Researcher: The target is a helix-turn-helix DNA binding domain protein, possibly just one domain of it, and the binder is a nanobody.

Target sequence: MTSLPTHITTEQRRTALRALGLPPALVQTVTVHQGDGVTAALYVLDREGRRIQHGDRTLTADVSIPAAEEVNTS

Starting nanobody: EVQLVESGGRLVRTGGSLRLSCAASGYSDSVTLMGWFRQAPGKEREVVAAIYWNFGGTWYADSVKGRFTISRDNAKNTVYLQMNSLKPEDTAVYYCARTDIGPDDENLDEAKQYWGQGTQVTVSS

Modelled complex:
Amino acid sequence: MTSLPTHITTEQRRTALRALGLPPALVQTVTVHQGDGVTAALYVLDREGRRIQHGDRTLTADVSIPAAEEVNTS
Amino acid sequence: EVQLVESGGRLVRTGGSLRLSCAASGYSDSVTLMGWFRQAPGKEREVVAAIYWNFGGTWYADSVKGRFTISRDNAKNTVYLQMNSLKPEDTAVYYCARTDIGPDDENLDEAKQYWGQGTQVTVSS
């Protein structure tokens, strides 16, 4: 039986996001699709670089980052 | 130095179409968010549409959904806003904006923001 971690630290989450090329401050959510790639909801920013709130909603854009084509190199 | 050059704003009739262009510097080590803002006389500036350059993800304000399309052309380093079914309420100065968020930025305060000079769109009755 495999045990799961009881917590993930903030630095673990930020490190994982950076490894995907995503600045952690931009990311509301991220989904890793086994064998395919990554999708994420990234914040839309105002003129001052702040997240935009419309009512109770924080504005995001959905992005898709496809998996790289595997290439054998010598 | 990043520079943003908008073009395409003009007078059109209600129901008409117009395409705005924003030419931008192409290279960045960062995640780049491009967007269009507008400001009508006596009103606050509002975000209209945004696109993440690297990935193509888009966002639209409810007031323009289904009428406006933001897109990019990587070969020309240009972002477009296609505006269809224009209404008098769309009359405003439209600004292109760019925010670069570096891979090492700890928070959004470190991001770099760039703005164009604006292009006037006027929709007559």
């Amino acid at each position: 039986m495999t045990s799961l971690p009881t917590h993930i630290t903030t630095e673990q989450r930020r490190t994982a996001l950076r490894a995907l090329g995503l600045p952690p401050a931009l990311v509301q959510t991220v989904t890793v699709h086994q064998g395919d790639g990554v999708t994420a909801a990234l914040y839309v920013l105002d003129r001052e670089g702040r997240r935009i709130q419309h009512g109770d909603r924080t504005l995001t854009a959905d992005v898709s980052i496809p998996a790289a084509e595997e290439v054998n190199t010598s | 130095e990043v520079q943003l050059v908008e073009s395409g704003g003009r007078l059109v009739r209600t129901g008409g179409s117009l395409r705005l262009s924003c030419a931008a510097s192409g290279y960045s080590d960062s995640v780049t968010l491009m967007g269009w803002f507008r400001q009508a006389p006596g009103k606050e500036r509002e975000v209209v549409a945004a696109i993440y350059w690297n990935f193509g993800g888009t966002w639209y304000a409810d007031s323009v959904k289904g009428r406006f399309t933001i897109s990019r052309d990587n070969a020309k380093n240009t972002v477009y806003l296609q505006m269809n079914s224009l209404k008098p309420e769309d009359t405003a100065v439209y600004y292109c904006a760019r925010t670069d968020i570096g891979p090492d930025d700890e928070n959004l305060d470190e991001a770099k923001q760039y703005w164009g000079q604006g292009t006037q769109v006027t929709v007559s009755s």

What does the site look like?

Modeller: Target L22, P23, L26, L42, V44, L45, V63 and I65 provide a hydrophobic surface, with charge at helical R14 and R18 and in the loop from D46 to E48. Numbering is sequential along each chain, rather than by an antibody scheme. Every structure and binding outcome here is computed, not measured.

Researcher: How do binder substitutions F55D, P103L and Q113V together affect the thermodynamic favourability of binding?

Modeller: It is predicted to fall sharply, so the start remains the running best. In CDR2, F55 lies against target L22, L42, V63 and I65, where burying aspartate's charge would probably be costly. The mutant has no reliable pose, though, and the two CDR3 substitutions may contribute.

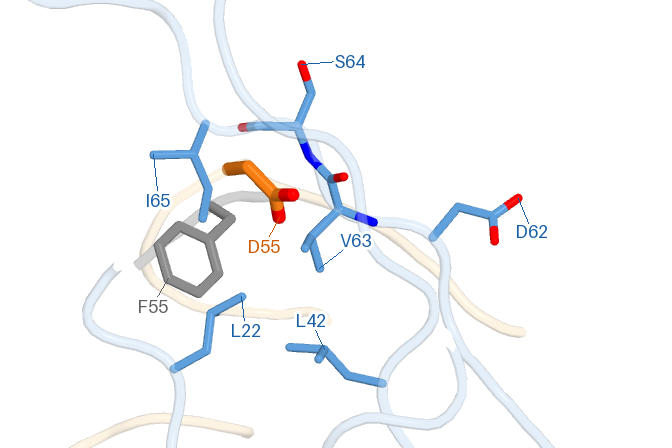
F55D laid onto the earlier pose near target L22, L42, V63 and I65, with the old side chain gray, the new one orange and target residues blue. Only one of the repeated predictions is pictured each time, with dashes for its possible hydrogen bonds; some don't hold up in repeat predictions, and the text doesn't count them.

Researcher: Is Q113K likely to reinforce the interaction?

Modeller: Yes, it is predicted to, and this becomes the running best. Both side chains at this CDR3 position rest against target E48 and G49, so contacts alone don't explain the gain. Lysine's positive charge may complement that glutamate, although no salt bridge appears between them.

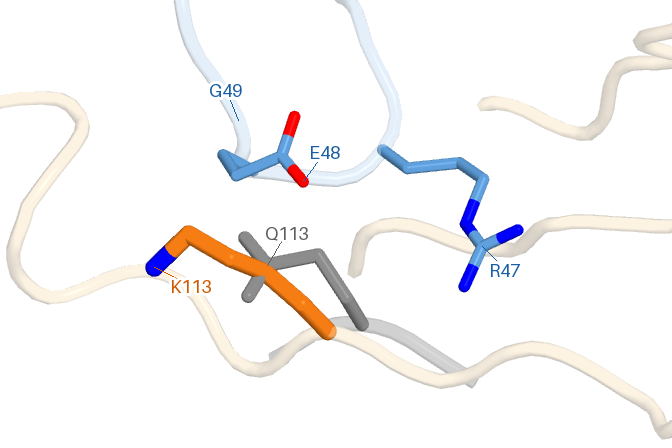
Q113K beside target R47, E48 and G49.

Researcher: I only have budget for mutants that improve binding. Does A50Y with Y52M and G102I qualify?

Modeller: It doesn't; predicted binding drops steeply, with no dependable pose. CDR2's Y52 normally nestles among target L26, L42, A61 and V63 and hydrogen-bonds to the target's Y43 backbone. Methionine lacks both ring and hydroxyl, while enlarging binder A50 and G102 could crowd target V44 and P23.

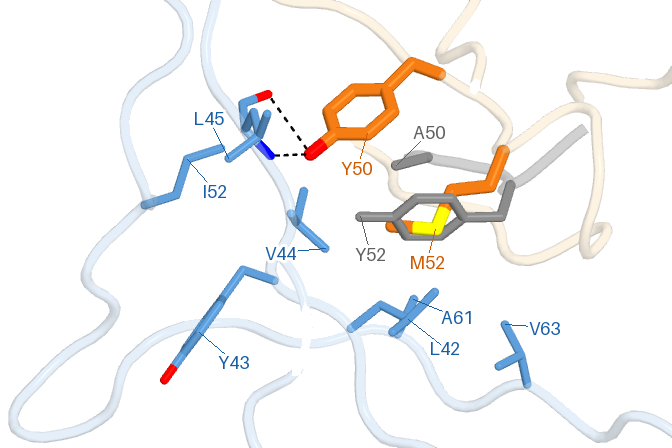
Y52M and A50Y near target L42, Y43, V44 and V63.

Researcher: Do G57S, I101V and E106D give the target a stronger partner than the running best?

Modeller: No, an equivalent one is predicted, so they aren't kept. Binder S57 gains a hydrogen bond to the target's D62 backbone, and V101 still meets target P23 and L26. The shorter D106 keeps its salt bridge to target R18 but loses R14. Gains and losses may cancel.

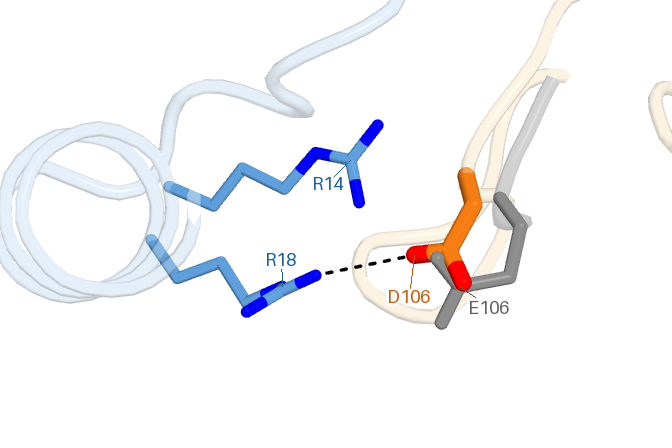
E106D beside target R14 and R18.

Researcher: Consider W59P with D105E. Does it raise, lower or preserve binding?

Modeller: It lowers predicted binding. In CDR2, proline still touches target V44, L59 and A61 and adds T60, but it offers less surface than tryptophan and may distort the backbone. Binder E105 only grazes the target. Losses elsewhere include binder T99's contact with target L45 and binder R45's salt bridge to target E48.

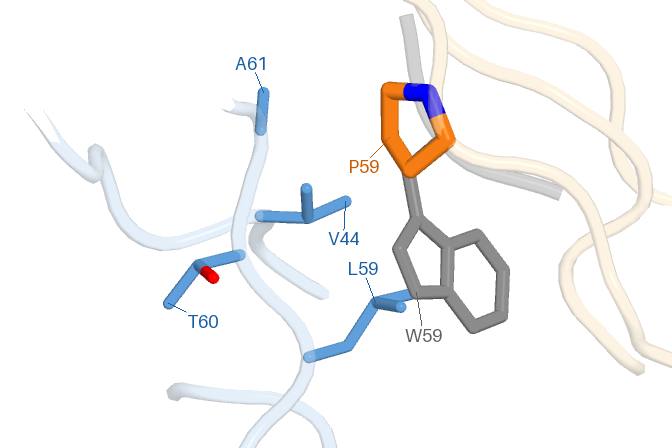
W59P against target V44, L59, T60 and A61.

Researcher: Does N107T bring about stronger binding than the running best?

Modeller: No, computed binding is about the same, and N107 stays. Either CDR3 side chain merely brushes target A25. The salt bridge from binder R45 to target E48 disappears here too, suggesting it matters little.

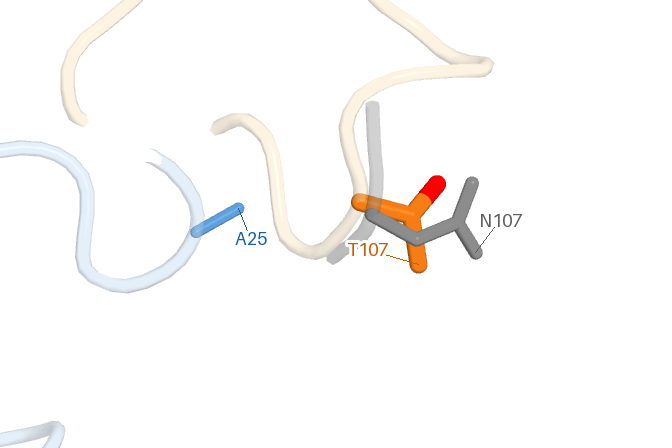
N107T near target A25.

Researcher: How does L108I affect the favourability of binding?

Modeller: It goes down in the prediction. CDR3's L108 covers target A25, L26 and L45, whereas isoleucine, branching nearer the backbone, trades target L26 for G49. Binder E106 also loses its backbone hydrogen bond to target R14. Shape seems to matter here as well as hydrophobicity.

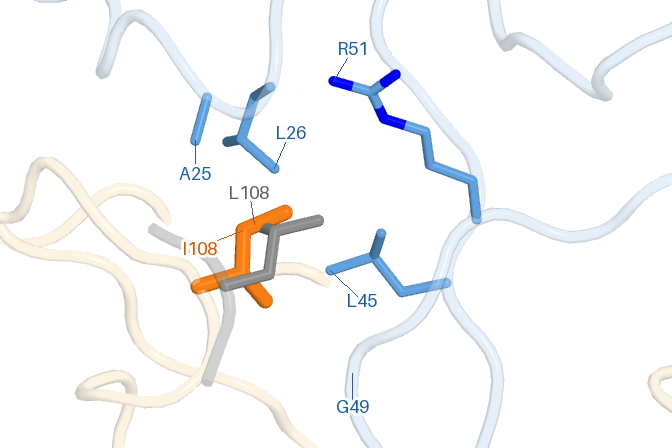
L108I among target A25, L26, L45 and G49.

Researcher: Are L33Y and L108T likely to reinforce the interaction?

Modeller: No, it is expected to stay much as it is, and neither is retained. In CDR1, Y33 keeps leucine's contacts with target V44 and L45 and adds a hydrogen bond to the latter's backbone. Binder T108 loses target L26 but bonds to the target's G49 backbone. The new bonds may offset lost packing.

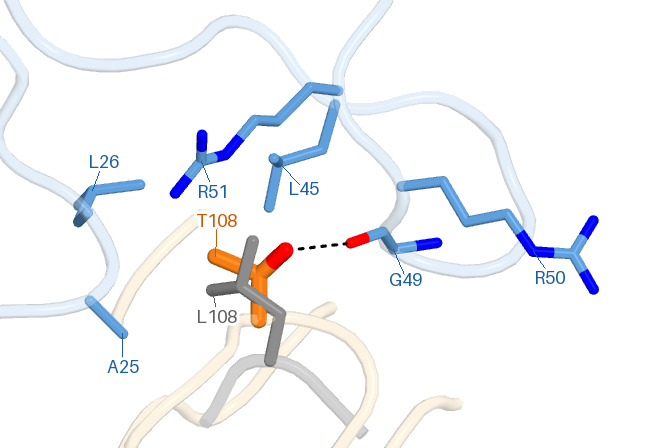
L108T among target A25, L26, L45 and G49.

Researcher: Does L33G with Y52S earn a place in my budget?

Modeller: It doesn't; modelled binding is far weaker, and no convincing pose emerges. Glycine removes the side chain covering target V44 and L45, and serine is probably too short to replace tyrosine's packing or reach the target's Y43 backbone. Their separate effects are unresolved.

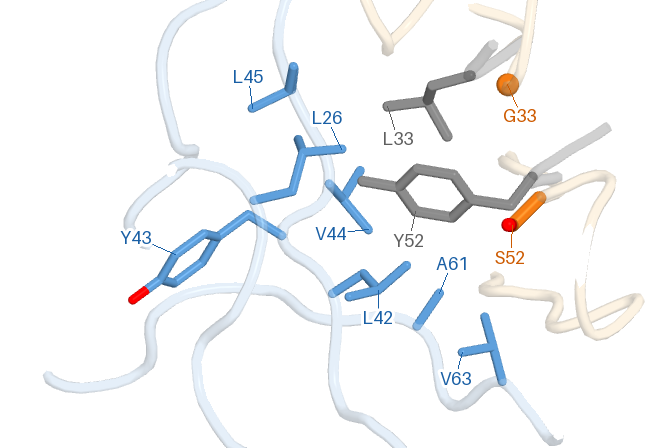
Y52S and L33G laid onto the earlier pose near target L42, Y43, V44 and L45.

Researcher: Does Y52F alone make a stronger partner?

Modeller: No, a weaker one is predicted. The ring still sits among target L26, L42, A61 and V63, but the hydrogen bond to the target's Y43 backbone is gone. Only the hydroxyl has been removed, which suggests that this bond contributes in its own right.

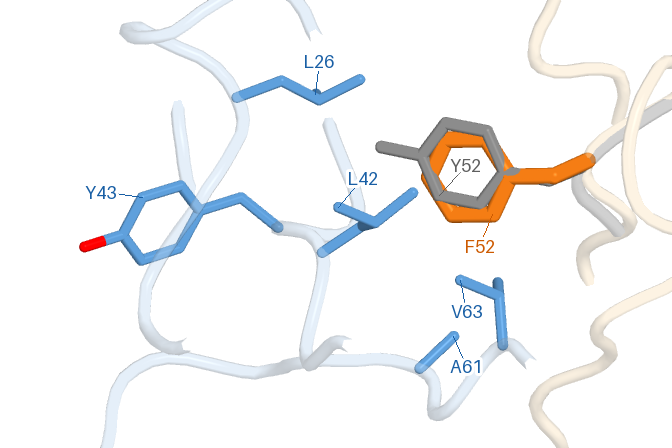
Y52F beside target L26, L42, Y43, A61 and V63.

Researcher: Consider L33Y, F55W and L108F. Do they raise, lower or preserve binding?

Modeller: They greatly lower predicted binding and leave the pose uncertain. All enlarge residues already touching hydrophobic target surface, so crowding is plausible. Since Y33 is tolerated alongside T108, suspicion falls more on tryptophan near target L22 and I65, or phenylalanine near target A25 and L26.

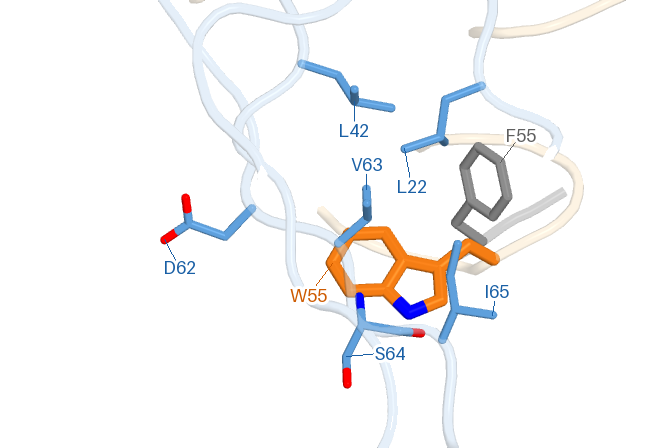
F55W laid onto the earlier pose near target L22, L42, V63 and I65.

Researcher: Do A50M and Y52K produce stronger binding than the running best?

Modeller: No, computed binding weakens drastically, without a trustworthy pose. Lysine would put a charge among the hydrophobic target residues around the tyrosine ring. Methionine may also be too large where binder A50 just reaches target V44.

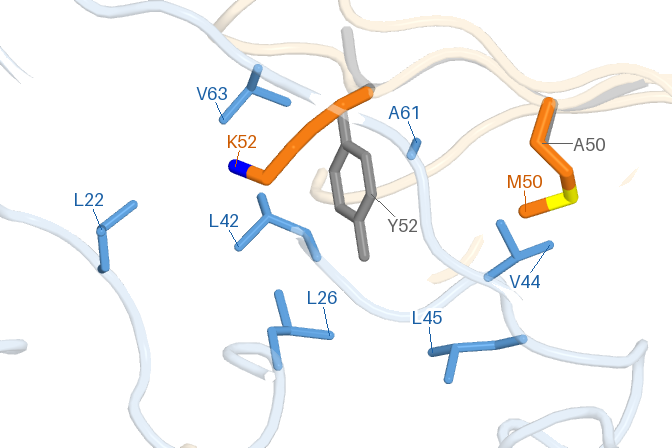
Y52K and A50M laid onto the earlier pose near target L26, L42, V44 and V63.

Researcher: What happens to the favourability of binding with Y52M and F55M?

Modeller: It is predicted to drop a long way, and the binder cannot be placed reliably. Both original rings lean on target L42 and V63. Flexible methionines remain hydrophobic, but presumably cannot replace the flat aromatic surfaces and tyrosine's hydrogen bond.

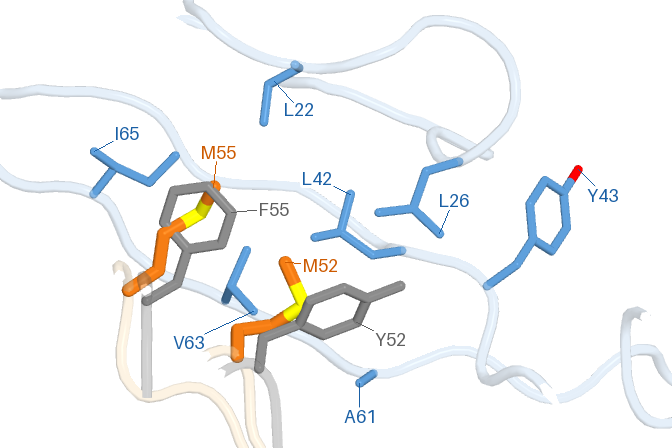
F55M and Y52M near target L22, L42, Y43 and V63.

Researcher: Is G57S with L108D likely to reinforce the interaction?

Modeller: No, the prediction has it badly undermined, with no settled pose. S57 is tolerated in an earlier combination, making aspartate the likelier cause. It would bring a charge against target A25, L26 and L45, which is harder to bury than threonine's neutral hydroxyl.

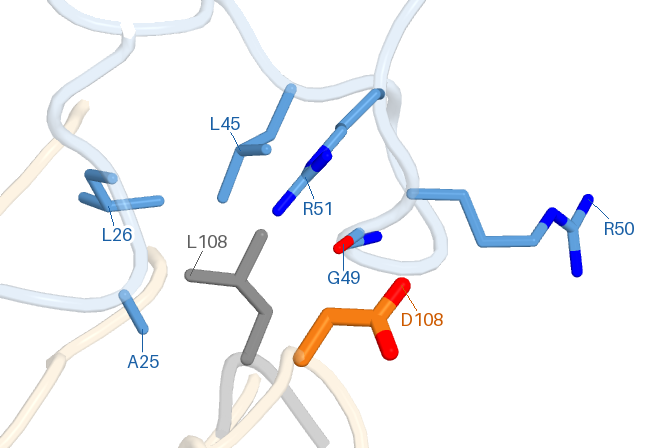
L108D near target A25, L26 and L45.

Researcher: Would E106D with E110G qualify for my budget?

Modeller: It wouldn't; predicted binding is flat, so the running best stands. This time binder D106 keeps salt bridges to both target R14 and R18, so the shorter acid appears adequate. Binder position 110, also in CDR3, has no lasting target contact before or after.

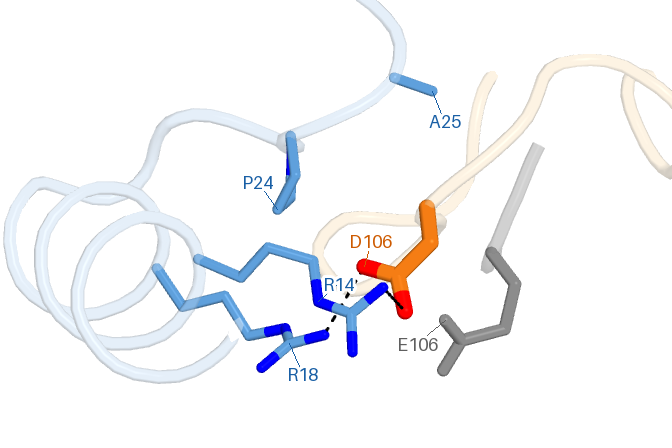
E106D near target R14, R18, P24 and A25.

Researcher: Do L33R and T58Y give the target a stronger partner?

Modeller: No, a weaker one, as modelled. Binder R33 hydrogen-bonds to the target's L45 backbone but leaves target V44, perhaps because a charged side chain covers it poorly. In CDR2, Y58 finds no consistent contact. Binder F55 also loses target V63, and E106 its salt bridge to target R14.

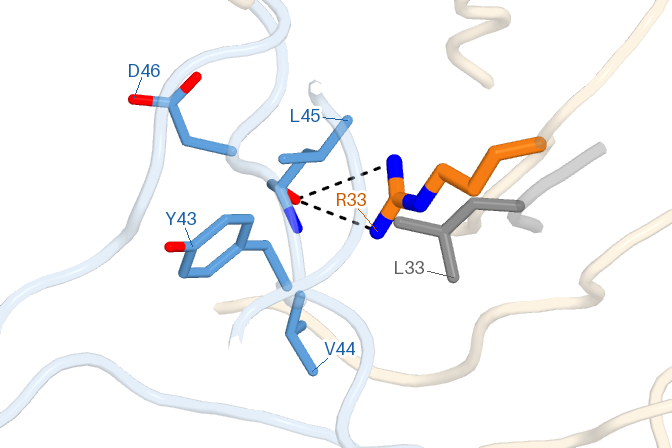
L33R beside target Y43, V44, L45 and D46.

Researcher: Consider G102S with P103V. Is binding raised, lowered or preserved?

Modeller: Predicted binding is raised, and both join K113 in the running best. In CDR3, P103 hardly reaches target R18, whereas valine makes a backbone hydrogen bond to it and settles against target G21, L22 and P23. Binder S102, like glycine, only skims target P23. The contacts point to valine, but serine could help shape the loop.

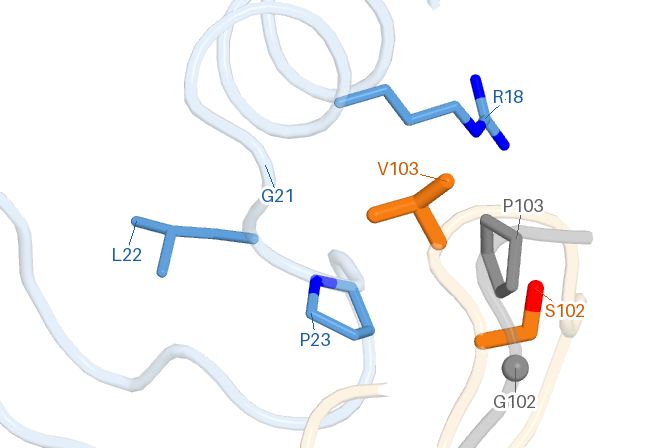
P103V and G102S beside target R18, G21, L22 and P23.

Researcher: Do L33G and I101L strengthen binding over that running best?

Modeller: No, binding is expected to weaken severely, and no clear pose results. Glycine again strips away the side chain facing target V44 and L45, while leucine may fit target P23 and L26 differently from isoleucine. Both mutants containing G33 fare very poorly, though neither isolates it.

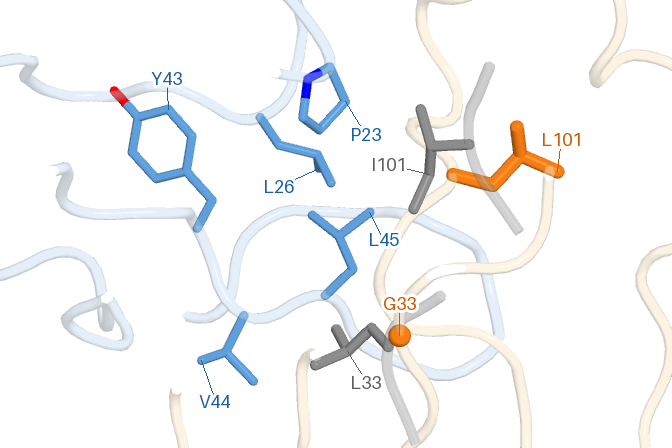
I101L and L33G near target P23, L26, V44 and L45.

Researcher: How do L33F, F55Y and A97Y affect the favourability of binding?

Modeller: It is predicted to go up, and all are kept. Binder F33 still covers target V44 and L45, and Y55 retains target L22, L42, V63 and I65. At the base of CDR3, A97 scarcely reaches target R47, but tyrosine lies along target L45, D46 and R47 and hydrogen-bonds to that leucine's backbone. This may outweigh contacts lost by binder F37, R45 and L108, although no substitution can be credited alone.

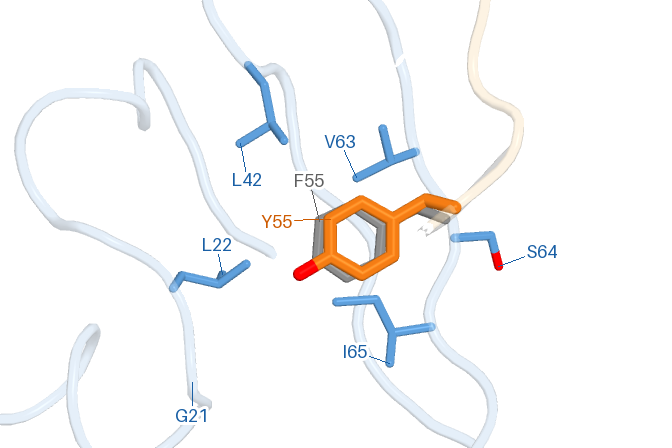
F55Y against target L22, L42, V63 and I65.

Researcher: Which design ranks best overall?

Modeller: The one carrying L33F, F55Y, A97Y, G102S, P103V and Q113K, whose predicted binding is far better than the start's, with a confidently modelled interface.

Final sequence: EVQLVESGGRLVRTGGSLRLSCAASGYSDSVTFMGWFRQAPGKEREVVAAIYWNYGGTWYADSVKGRFTISRDNAKNTVYLQMNSLKPEDTAVYYCYRTDISVDDENLDEAKKYWGQGTQVTVSS

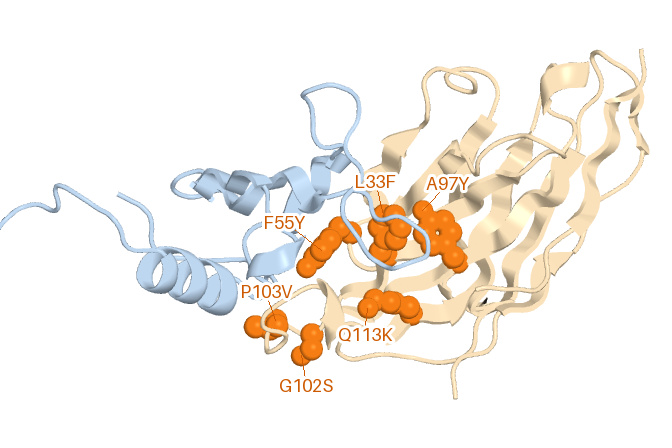
The final complex, with the target pale blue, the binder pale orange and side chains that differ from the start as orange spheres.

Researcher: What does this target want from a binder?

Modeller: The predictions favour close hydrophobic packing combined with hydrogen bonds to the target's backbone. The clearest case is binder Y52, whose hydroxyl reaches target Y43. They also favour phenylalanine or tyrosine at binder position 55, tryptophan at 59, leucine at 108, and leucine or an aromatic ring at 33. Binder V103 and Y97, each favoured as part of a combination, extend the packing onto target loops. Charge suits places with an opposite charge nearby, such as binder K113 beside target E48, or an acid at binder 106 near target R14 and R18.

The predictions argue against charge at binder positions 33, 52, 55 and 108, glycine at 33, proline at 59, losing the rings at 52 and 55, and enlarging 33, 55 and 108 together. Most of those warnings rest on combined substitutions, so they are less certain for any single position.